Client: The target is a PASTA domain-containing protein from Microbaculum marinum: MPIRSTGIVLATLAGVTIPMCNASAALAPEYDRARQFAAVAEDGDVAAALADHGLIDRIEWMEDLTYKVWSQNCFVLVTLAPVPPKDGMVGATDYDPAPGTVECE

The starting nanobody, numbered sequentially, is: DVQLVESGGGLVQPGGSLRLSCAASGDTSGILMIGWYRQAPGKQRELVATITAGGGTNYADSVKGRFTISRDNAKNTVYLQMNSLRPEDTAVYYCNAYKVVTPDVAEFYWGQGTLVTVSS

Backbone model:
């Protein structure tokens, strides 16, 4: 039985005593969140969606694979589509951001 | 909270080189990535290069092999070495920092830009 969900929960609860060795499996959910933030931050389609409204100034995690990206008083919800490695290849999941409609407050 | 100051822009002939600097000051803890973007006249702002806190780099295809991003942690400064410059590289170059402020929120900080003009 793989312990993928246990690894996620353990990473959030294990802040008290974590070994100096940065074991990837125990911290995978938080590490993967950082990769998801980076994917959103680097994405050209997200930047283009907000280009007429100023510079991106904040990204908020809303729920799994869903981010709210702000430029001043306007935002776009961005969903991430996981892109699995090709058959026979090993590697971390990549993410393809998909920006939604811009909404301004 | 974080201030970014770009420098090193200017006028250069095709084939020349420039090095841009982005100095970060203020509360720089929690910065995970610093990047360079550019905006040419009449065009959208586009990503040029990024460097993460762990040292990973990423480049736009249009600059691969010509531009190099690097970091000096002691000075809180990121550099963009631009070689083999072309007229198409003419743009205002912006530094950007991505900082995690809570586990669920990242904030972006932008510099004011530095103009690079590549012309004979």
């Amino acid at each position: 039985m793989p312990i993928r969900s246990t690894g996620i929960v353990l990473a959030t609860l294990a802040g008290v005593t974590i070994p100096m060795c940065n074991a990837s499996a125990a911290l995978a959910p938080e590490y993967d969140r950082a990769r998801q933030f980076a994917a959103v931050a680097e994405d050209g389609d997200v930047a283009a969606a907000l280009a007429d409204h100023g510079l991106i100034d904040r990204i908020e995690w809303m729920e799994d694979l869903t981010y709210k990206v702000w430029s001043q008083n306007c935002f776009v919800l961005v969903t991430l589509a996981p892109v699995p490695p090709k058959d026979g290849m090993v590697g971390a999941t990549d993410y393809d951001p998909a920006p939604g409609t811009v909404e301004c407050e | 909270d974080v201030q970014l100051v770009e420098s090193g822009g200017g006028l250069v002939q095709p084939g020349g080189s420039l090095r841009l600097s982005c100095a970060a000051s203020g509360d720089t803890s929690g910065i995970l990535m610093i990047g360079w973007y550019r905006q040419a006249p009449g065009k959208q702002r586009e990503l040029v290069a990024t460097i993460t806190a762990g040292g990973g780099t990423n480049y736009a295809d249009s600059v691969k092999g010509r531009f190099t991003i690097s970091r000096d942690n002691a000075k809180n400064t990121v550099y963009l070495q631009m070689n083999s410059l072309r007229p198409e590289d003419t743009a205002v170059y912006y530094c950007n920092a991505y900082k995690v402020v809570t586990p669920d929120v990242a904030e972006f900080y932008w510099g004011q830009g530095t103009l690079v003009t590549v012309s004979s």

Consultant: All structures and effects on binding here are a model's predictions, presumably sensible but not measured.

Client: What does p.Val105Ile do in the nanobody's CDR3 loop?

Consultant: Val105 has no assignable partners, because the starting design cannot be placed reliably on the target. Predicted binding is essentially unchanged, and the extra carbon leaves the placement uncertain.

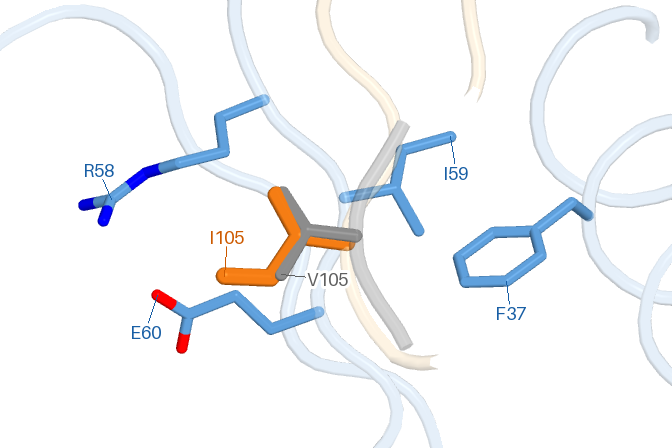
The p.Val105Ile swap near target Phe37, Arg58, Ile59 and Glu60, with the old binder overlaid on the new pose (old side chain gray, new orange, target blue). Each close-up shows one of several predicted models, with close polar atoms joined by dashes; only those that persist from model to model count as bonds in the text.

Client: And p.Phe108His, further along CDR3?

Consultant: Phe108's contacts are equally unknown. The calculation disfavors this mutant. Histidine is more polar, but without a dependable pose, no contact explains the result.

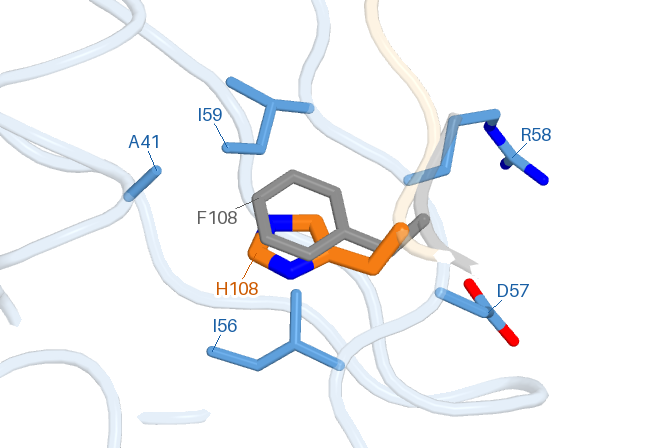
The p.Phe108His swap with target Ala41 and Ile56 through Ile59.

Client: What about histidine next door, p.Glu107His?

Consultant: Glu107 has no known partner either. The calculation is indifferent, and removing the negative charge this way does not settle the pose.

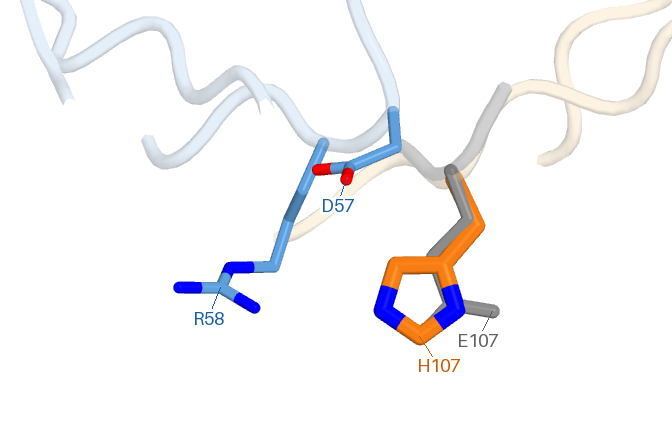
The p.Glu107His swap with target Asp57 and Arg58.

Client: Suppose p.Pro103Tyr and p.Asp104Val come together?

Consultant: Neither original CDR3 residue can be placed against the target. The pair is predicted to diminish binding. The pose remains unresolved, so the cause is unclear.

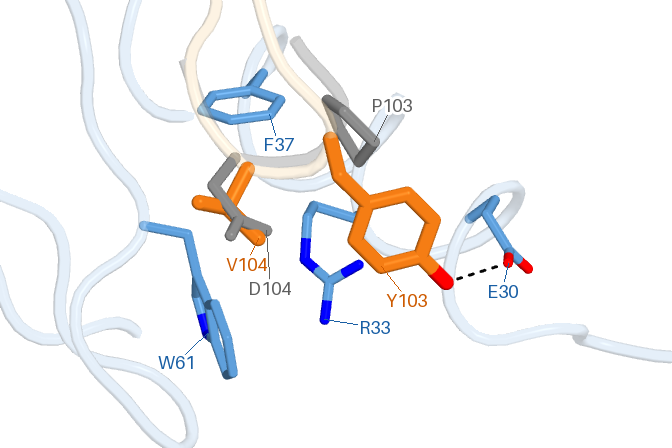
The p.Pro103Tyr and p.Asp104Val swaps with target Glu30, Arg33, Phe37 and Trp61.

Client: How does p.Glu107Leu fare?

Consultant: It replaces that same unplaced glutamate. The calculation favors it, and it becomes the working design. A credible pose appears, with Leu107 against target Arg58. Leucine probably suits the hydrocarbon stretch of arginine's side chain, and it brings no negative charge near target Asp57.

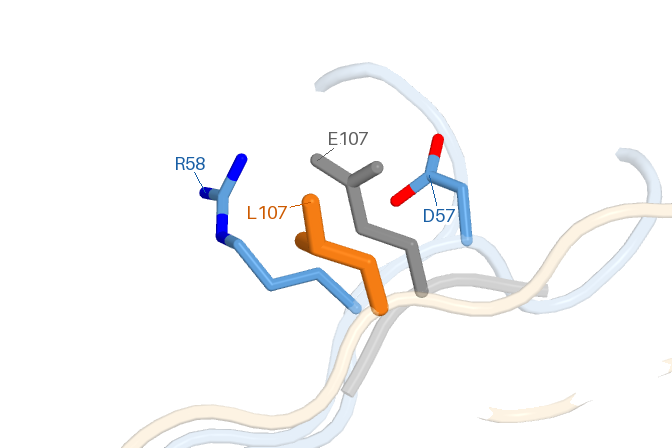
The p.Glu107Leu swap with target Asp57 and Arg58.

Client: What does p.Val105Ile do on this background?

Consultant: Val105 now rests on target Arg58. Predicted binding stays about level. Ile105 only grazes target Phe37, Ile59 and Glu60, and although binder Met33 reaches target Ala41, the swap is not kept.

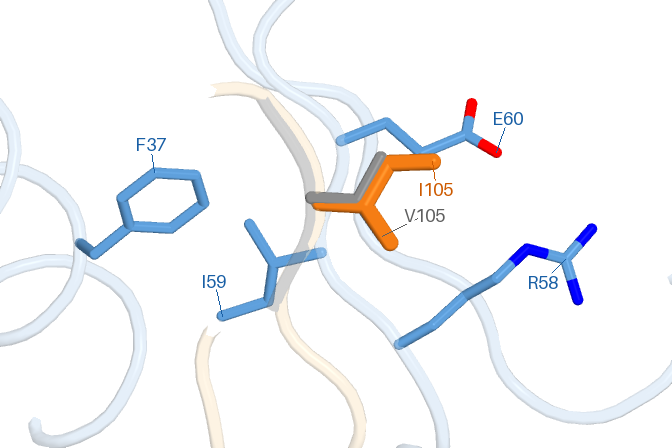
The p.Val105Ile swap with target Phe37, Arg58, Ile59 and Glu60.

Client: And p.Leu32Ile, in CDR1?

Consultant: Leu32 brushes target Ala34. The calculation shows no real preference. Isoleucine makes the same faint contact, so branching seems unimportant here, though binder Tyr98 loses touch with target Ala38.

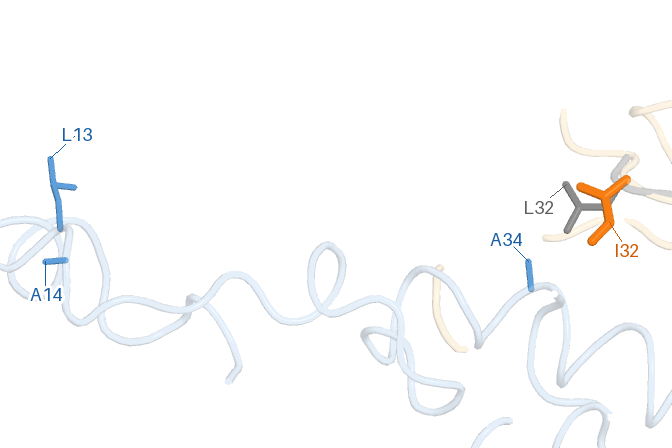
The p.Leu32Ile swap with target Leu13, Ala14 and Ala34.

Client: What about p.Ile34Thr with p.Tyr98Phe?

Consultant: Ile34, in CDR1, has no consistent target contact. Tyr98, in CDR3, hydrogen-bonds to target Ala34's backbone and lies against target Ala38 and Ala41. The pair is predicted to boost binding greatly and becomes the working design. Thr34 also lacks a steady partner, while Phe98 settles against target Phe37, Ala41 and Ile59, and binder Met33 meets target Ala41. Losing the hydroxyl may let the ring enter this greasy patch, but neither swap can be credited separately.

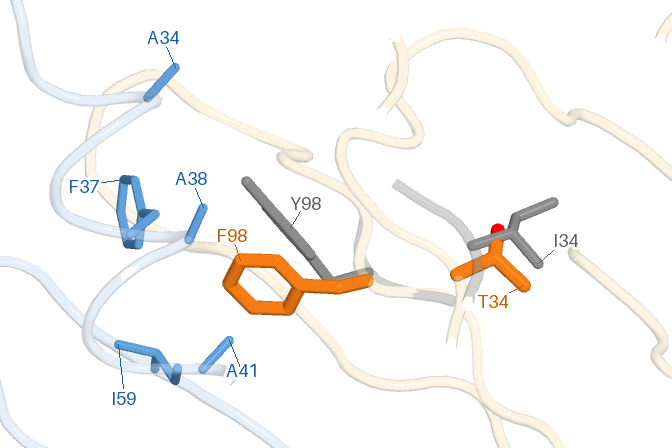
The p.Ile34Thr and p.Tyr98Phe swaps with target Ala34, Phe37, Ala38, Ala41 and Ile59.

Client: What if p.Phe98Tyr accompanies p.Ala106Val?

Consultant: Phe98 occupies that patch, while CDR3's Ala106 touches target Phe37 and hydrogen-bonds to target Ile59, backbone to backbone. This mutant is disfavored by the calculation. Val106 keeps both contacts, but Tyr98 retains only target Ala41. Binder Met33 loses that alanine, while binder Gln44 gains target Ala48. The hydroxyl or valine's bulk could be responsible.

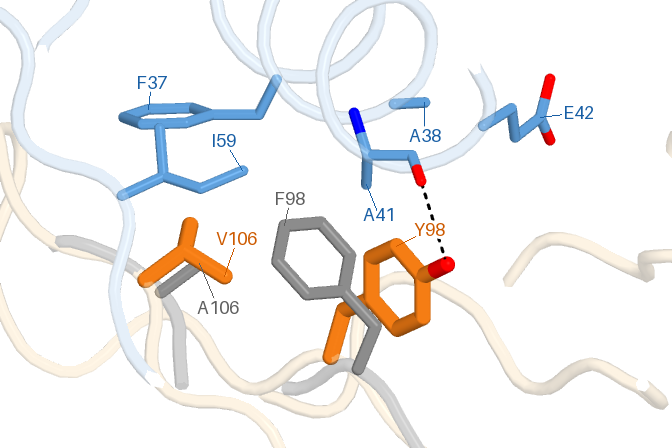
The p.Phe98Tyr and p.Ala106Val swaps with target Phe37, Ala38, Ala41, Glu42 and Ile59.

Client: How about two aromatics, p.Leu32Phe and p.Pro103Tyr?

Consultant: Leu32 sits against target Ala34, and Pro103's backbone hydrogen-bonds to target Arg33. Together the swaps are predicted to diminish binding. Both contacts survive, while Phe32 adds target Ala38 and Tyr103 adds target Glu30. The contacts don't explain the decline, though losing proline's rigidity might matter.

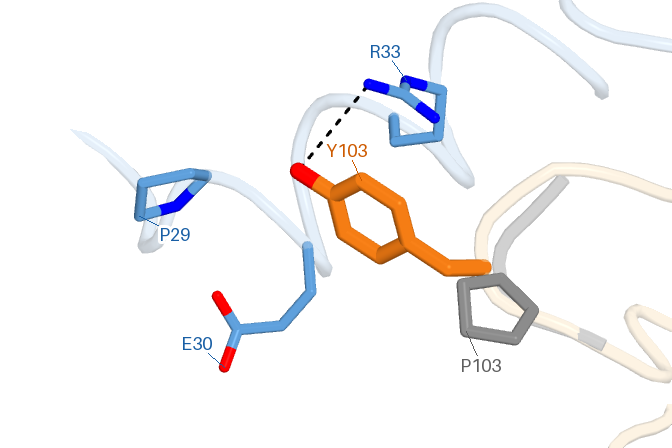
The p.Pro103Tyr swap with target Pro29, Glu30 and Arg33.

Client: And p.Leu32Ala with p.Phe98Tyr?

Consultant: Leu32 touches target Ala34, and Phe98 touches target Phe37, Ala41 and Ile59. The calculation disfavors the combination. Ala32 has no lasting contact, Tyr98 shifts to target Phe37 and Ala38, and binder Met33 trades target Ala41 for Ala38. Tyrosine again misses target Ile59, suggesting its hydroxyl fits poorly, though the shortened residue 32 may contribute.

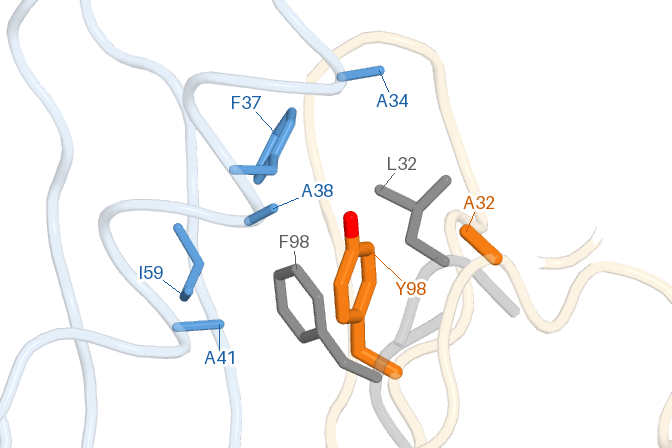
The p.Leu32Ala and p.Phe98Tyr swaps with target Ala34, Phe37, Ala38, Ala41 and Ile59.

Client: What happens with p.Leu32Phe plus p.Leu107Tyr?

Consultant: These leucines contact target Ala34 and Arg58, respectively. The mutant is predicted to diminish binding. Phe32 touches target Ala34 and Ala38, and Tyr107 stays on target Arg58, but binder Met33 loses target Ala41. Either ring might nudge the binder out of position.

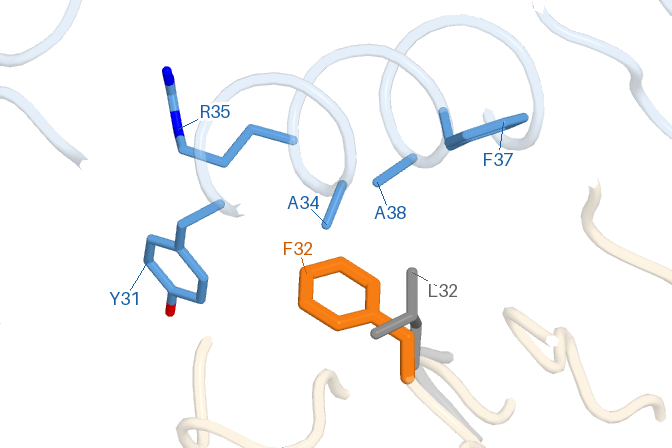
The p.Leu32Phe swap with target Tyr31, Ala34, Arg35, Phe37 and Ala38.

Client: How does p.Val105Ile behave alongside Thr34 and Phe98?

Consultant: Val105 still leans on target Arg58. The calculation sees little difference, so valine stays. Ile105 merely skims target Phe37, Ile59 and Glu60, suggesting there is no pocket for it to fill.

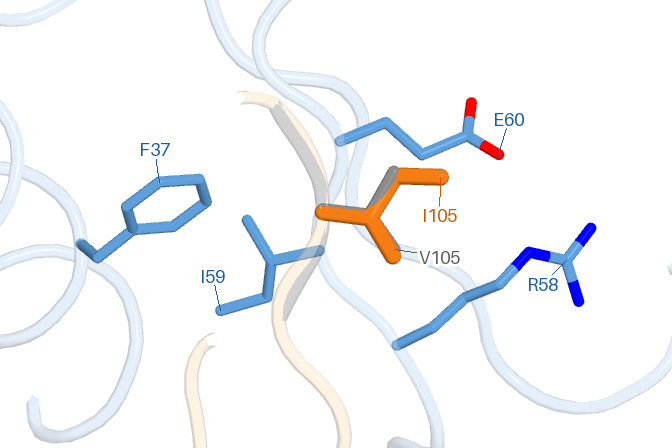
The p.Val105Ile swap with target Phe37, Arg58, Ile59 and Glu60.

Client: And p.Phe98Met?

Consultant: Phe98 lies against target Phe37, Ala41 and Ile59. Methionine is strongly favored by the calculation and enters the working design. It keeps target Phe37 and Ala41, though not Ile59. Elsewhere, binder Met33 gains target Ala38, binder Tyr37 meets target Ala47, and binder Gln44 hydrogen-bonds to target Ala48's backbone. A flexible nonpolar chain probably lets the nanobody's framework settle closer than a rigid ring does.

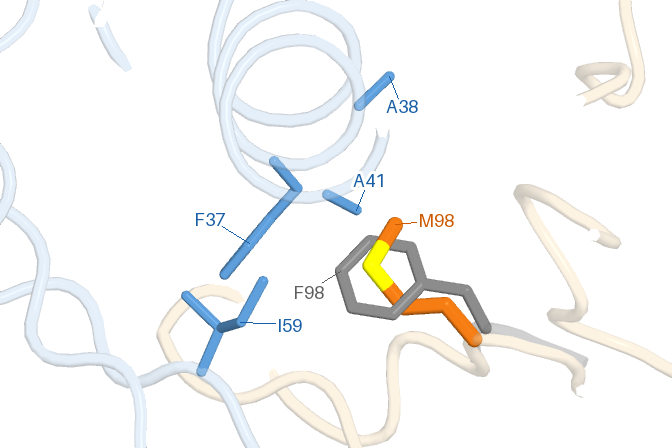
The p.Phe98Met swap with target Phe37, Ala38, Ala41 and Ile59.

Client: What about a polar residue in CDR1, p.Leu32Gln?

Consultant: Leu32 rests on target Ala34. Predicted binding hardly moves. Gln32 just brushes that alanine, and the contacts of binder Met98 with target Ala41 and binder Leu107 with target Arg58 lapse. Position 32 seems peripheral enough to tolerate polarity, but leucine stays.

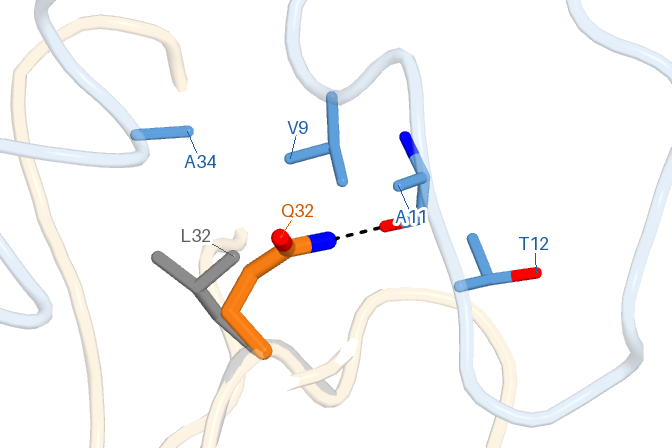
The p.Leu32Gln swap near target Val9, Ala11, Thr12 and Ala34, with the old binder overlaid on the new pose.

Client: What does p.Ala106Val do alone?

Consultant: Ala106 touches target Phe37 and pairs with target Ile59's backbone. The swap is predicted to diminish binding. Valine preserves both contacts, and binder Thr50 and Met98 gain target Glu42 and Ala38, respectively. However, binder Met33, Tyr37 and Gln44 lose target Ala41, Ala47 and Ala48, respectively. The extra bulk may tilt the nanobody.

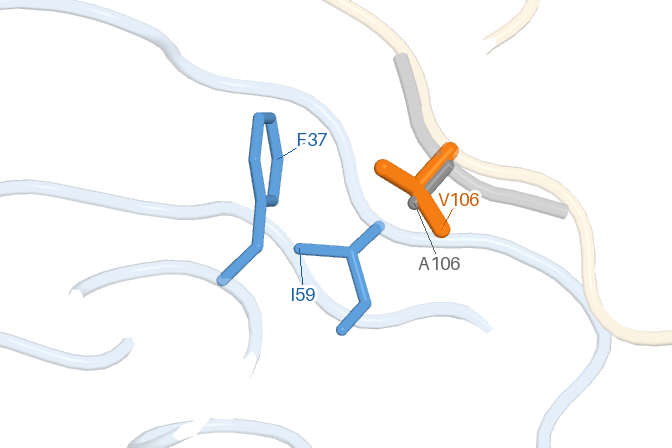
The p.Ala106Val swap with target Phe37 and Ile59.

Client: And p.Asp104Asn with p.Leu107Glu?

Consultant: Asp104 forms a salt bridge with target Arg33, lies against target Trp61 and pairs with its backbone. Leu107 covers target Arg58. The calculation disfavors this mutant. Asn104 keeps the tryptophan contacts and hydrogen-bonds to target Arg33, while Glu107 only grazes target Asp57 and Arg58. Despite some new contacts elsewhere, binder Tyr37, Gln44 and Arg45 lose theirs with target Ala47, Ala48 and Gly54, respectively. Glutamate is the likelier cause, since replacing it with leucine was favored.

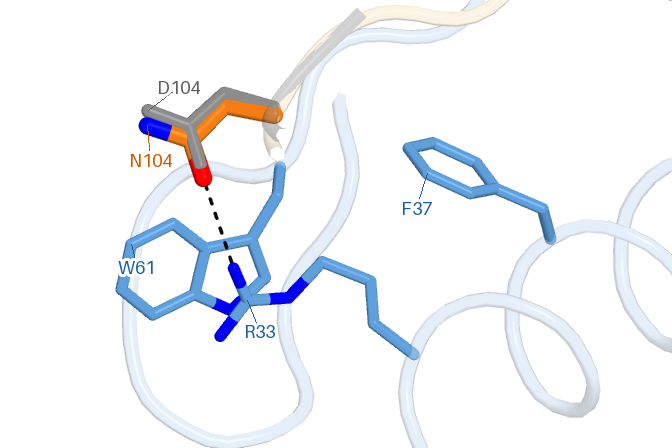
The p.Asp104Asn swap with target Arg33, Phe37 and Trp61.

Client: What about p.Asp104Tyr with p.Val105Thr?

Consultant: Asp104 engages target Arg33 and Trp61, while Val105 now only skims target Phe37, Ile59 and Glu60. The calculation rates this level with the working design, which stands. Thr105 keeps those light contacts, and Tyr104 keeps both tryptophan contacts without the salt bridge. That bridge therefore looks dispensable, unless threonine compensates.

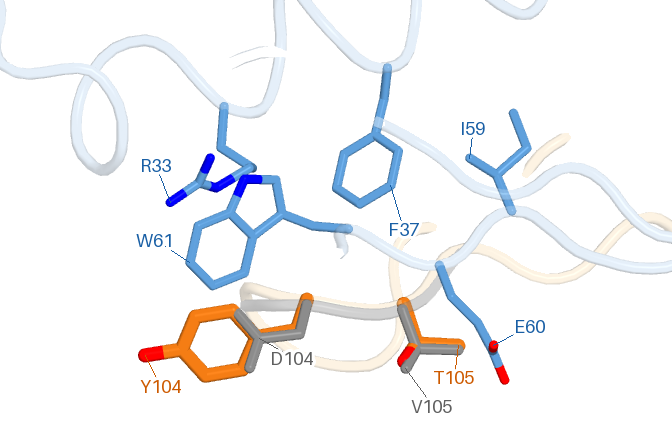
The p.Asp104Tyr and p.Val105Thr swaps with target Arg33, Phe37, Ile59, Glu60 and Trp61.

Client: And p.Thr52Val, in CDR2?

Consultant: Thr52 makes glancing contact with target Ala38. Predicted binding is much the same. The similarly shaped valine grazes target Ala38 and Glu42, probably too lightly to matter, and is not kept.

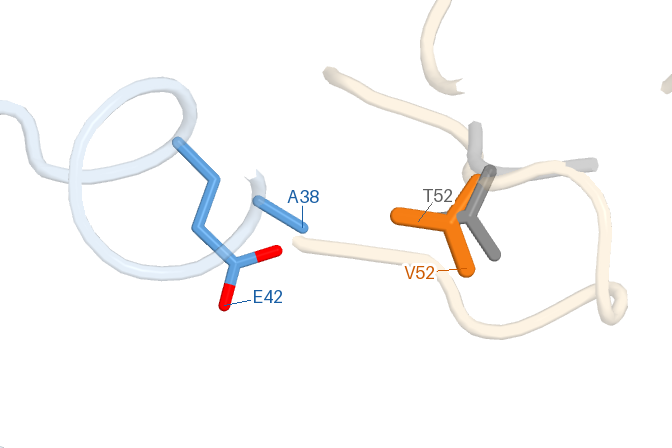
The p.Thr52Val swap with target Ala38 and Glu42.

Client: Which design is best overall?

Consultant: The working design, carrying p.Ile34Thr, p.Tyr98Met and p.Glu107Leu, is strongly favored over the start and has a confidently predicted interface: DVQLVESGGGLVQPGGSLRLSCAASGDTSGILMTGWYRQAPGKQRELVATITAGGGTNYADSVKGRFTISRDNAKNTVYLQMNSLRPEDTAVYYCNAMKVVTPDVALFYWGQGTLVTVSS

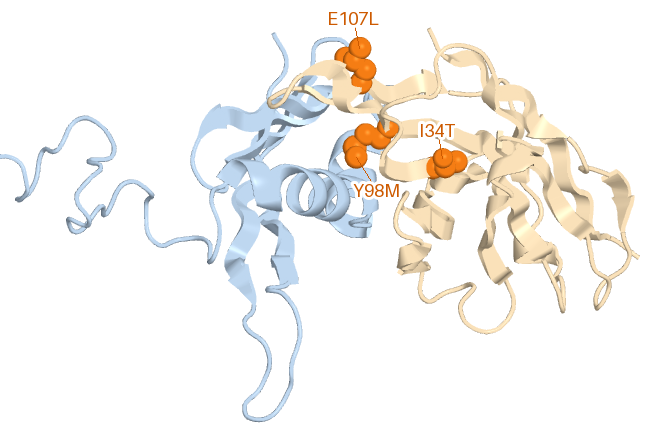
The final complex, with the target pale blue, the binder pale orange and side chains that differ from the start as orange spheres.

Client: So what does this target want from a binder?

Consultant: The predictions favor nonpolar cover for the target's helical face at Phe37, Ala38 and Ala41, supplied by binder Met33, Met98 and Val100. Flexible methionine does best of the residues tried at 98.

They also favor CDR3 running along the target's strand, with binder Asp104, Ala106 and Phe108 pairing with the backbone of target Trp61, Ile59 and Asp57, respectively. Position 106 should stay small, 107 suits leucine against target Arg58, and Phe108 spans helix and strand. Around this core, binder Leu47, Thr50 and Asn58 meet target Glu42, while framework Tyr37, Gln44, Arg45 and Trp110 contact the target between Ala47 and Ile56.

Binder positions 32, 52, 104 and 105 tolerate some changes without predicted gain. The calculations argue against valine at 106, glutamate at 107 and histidine at 108. Tyrosine at 98 or 103 and phenylalanine at 32 also look unpromising, though that evidence comes from paired swaps.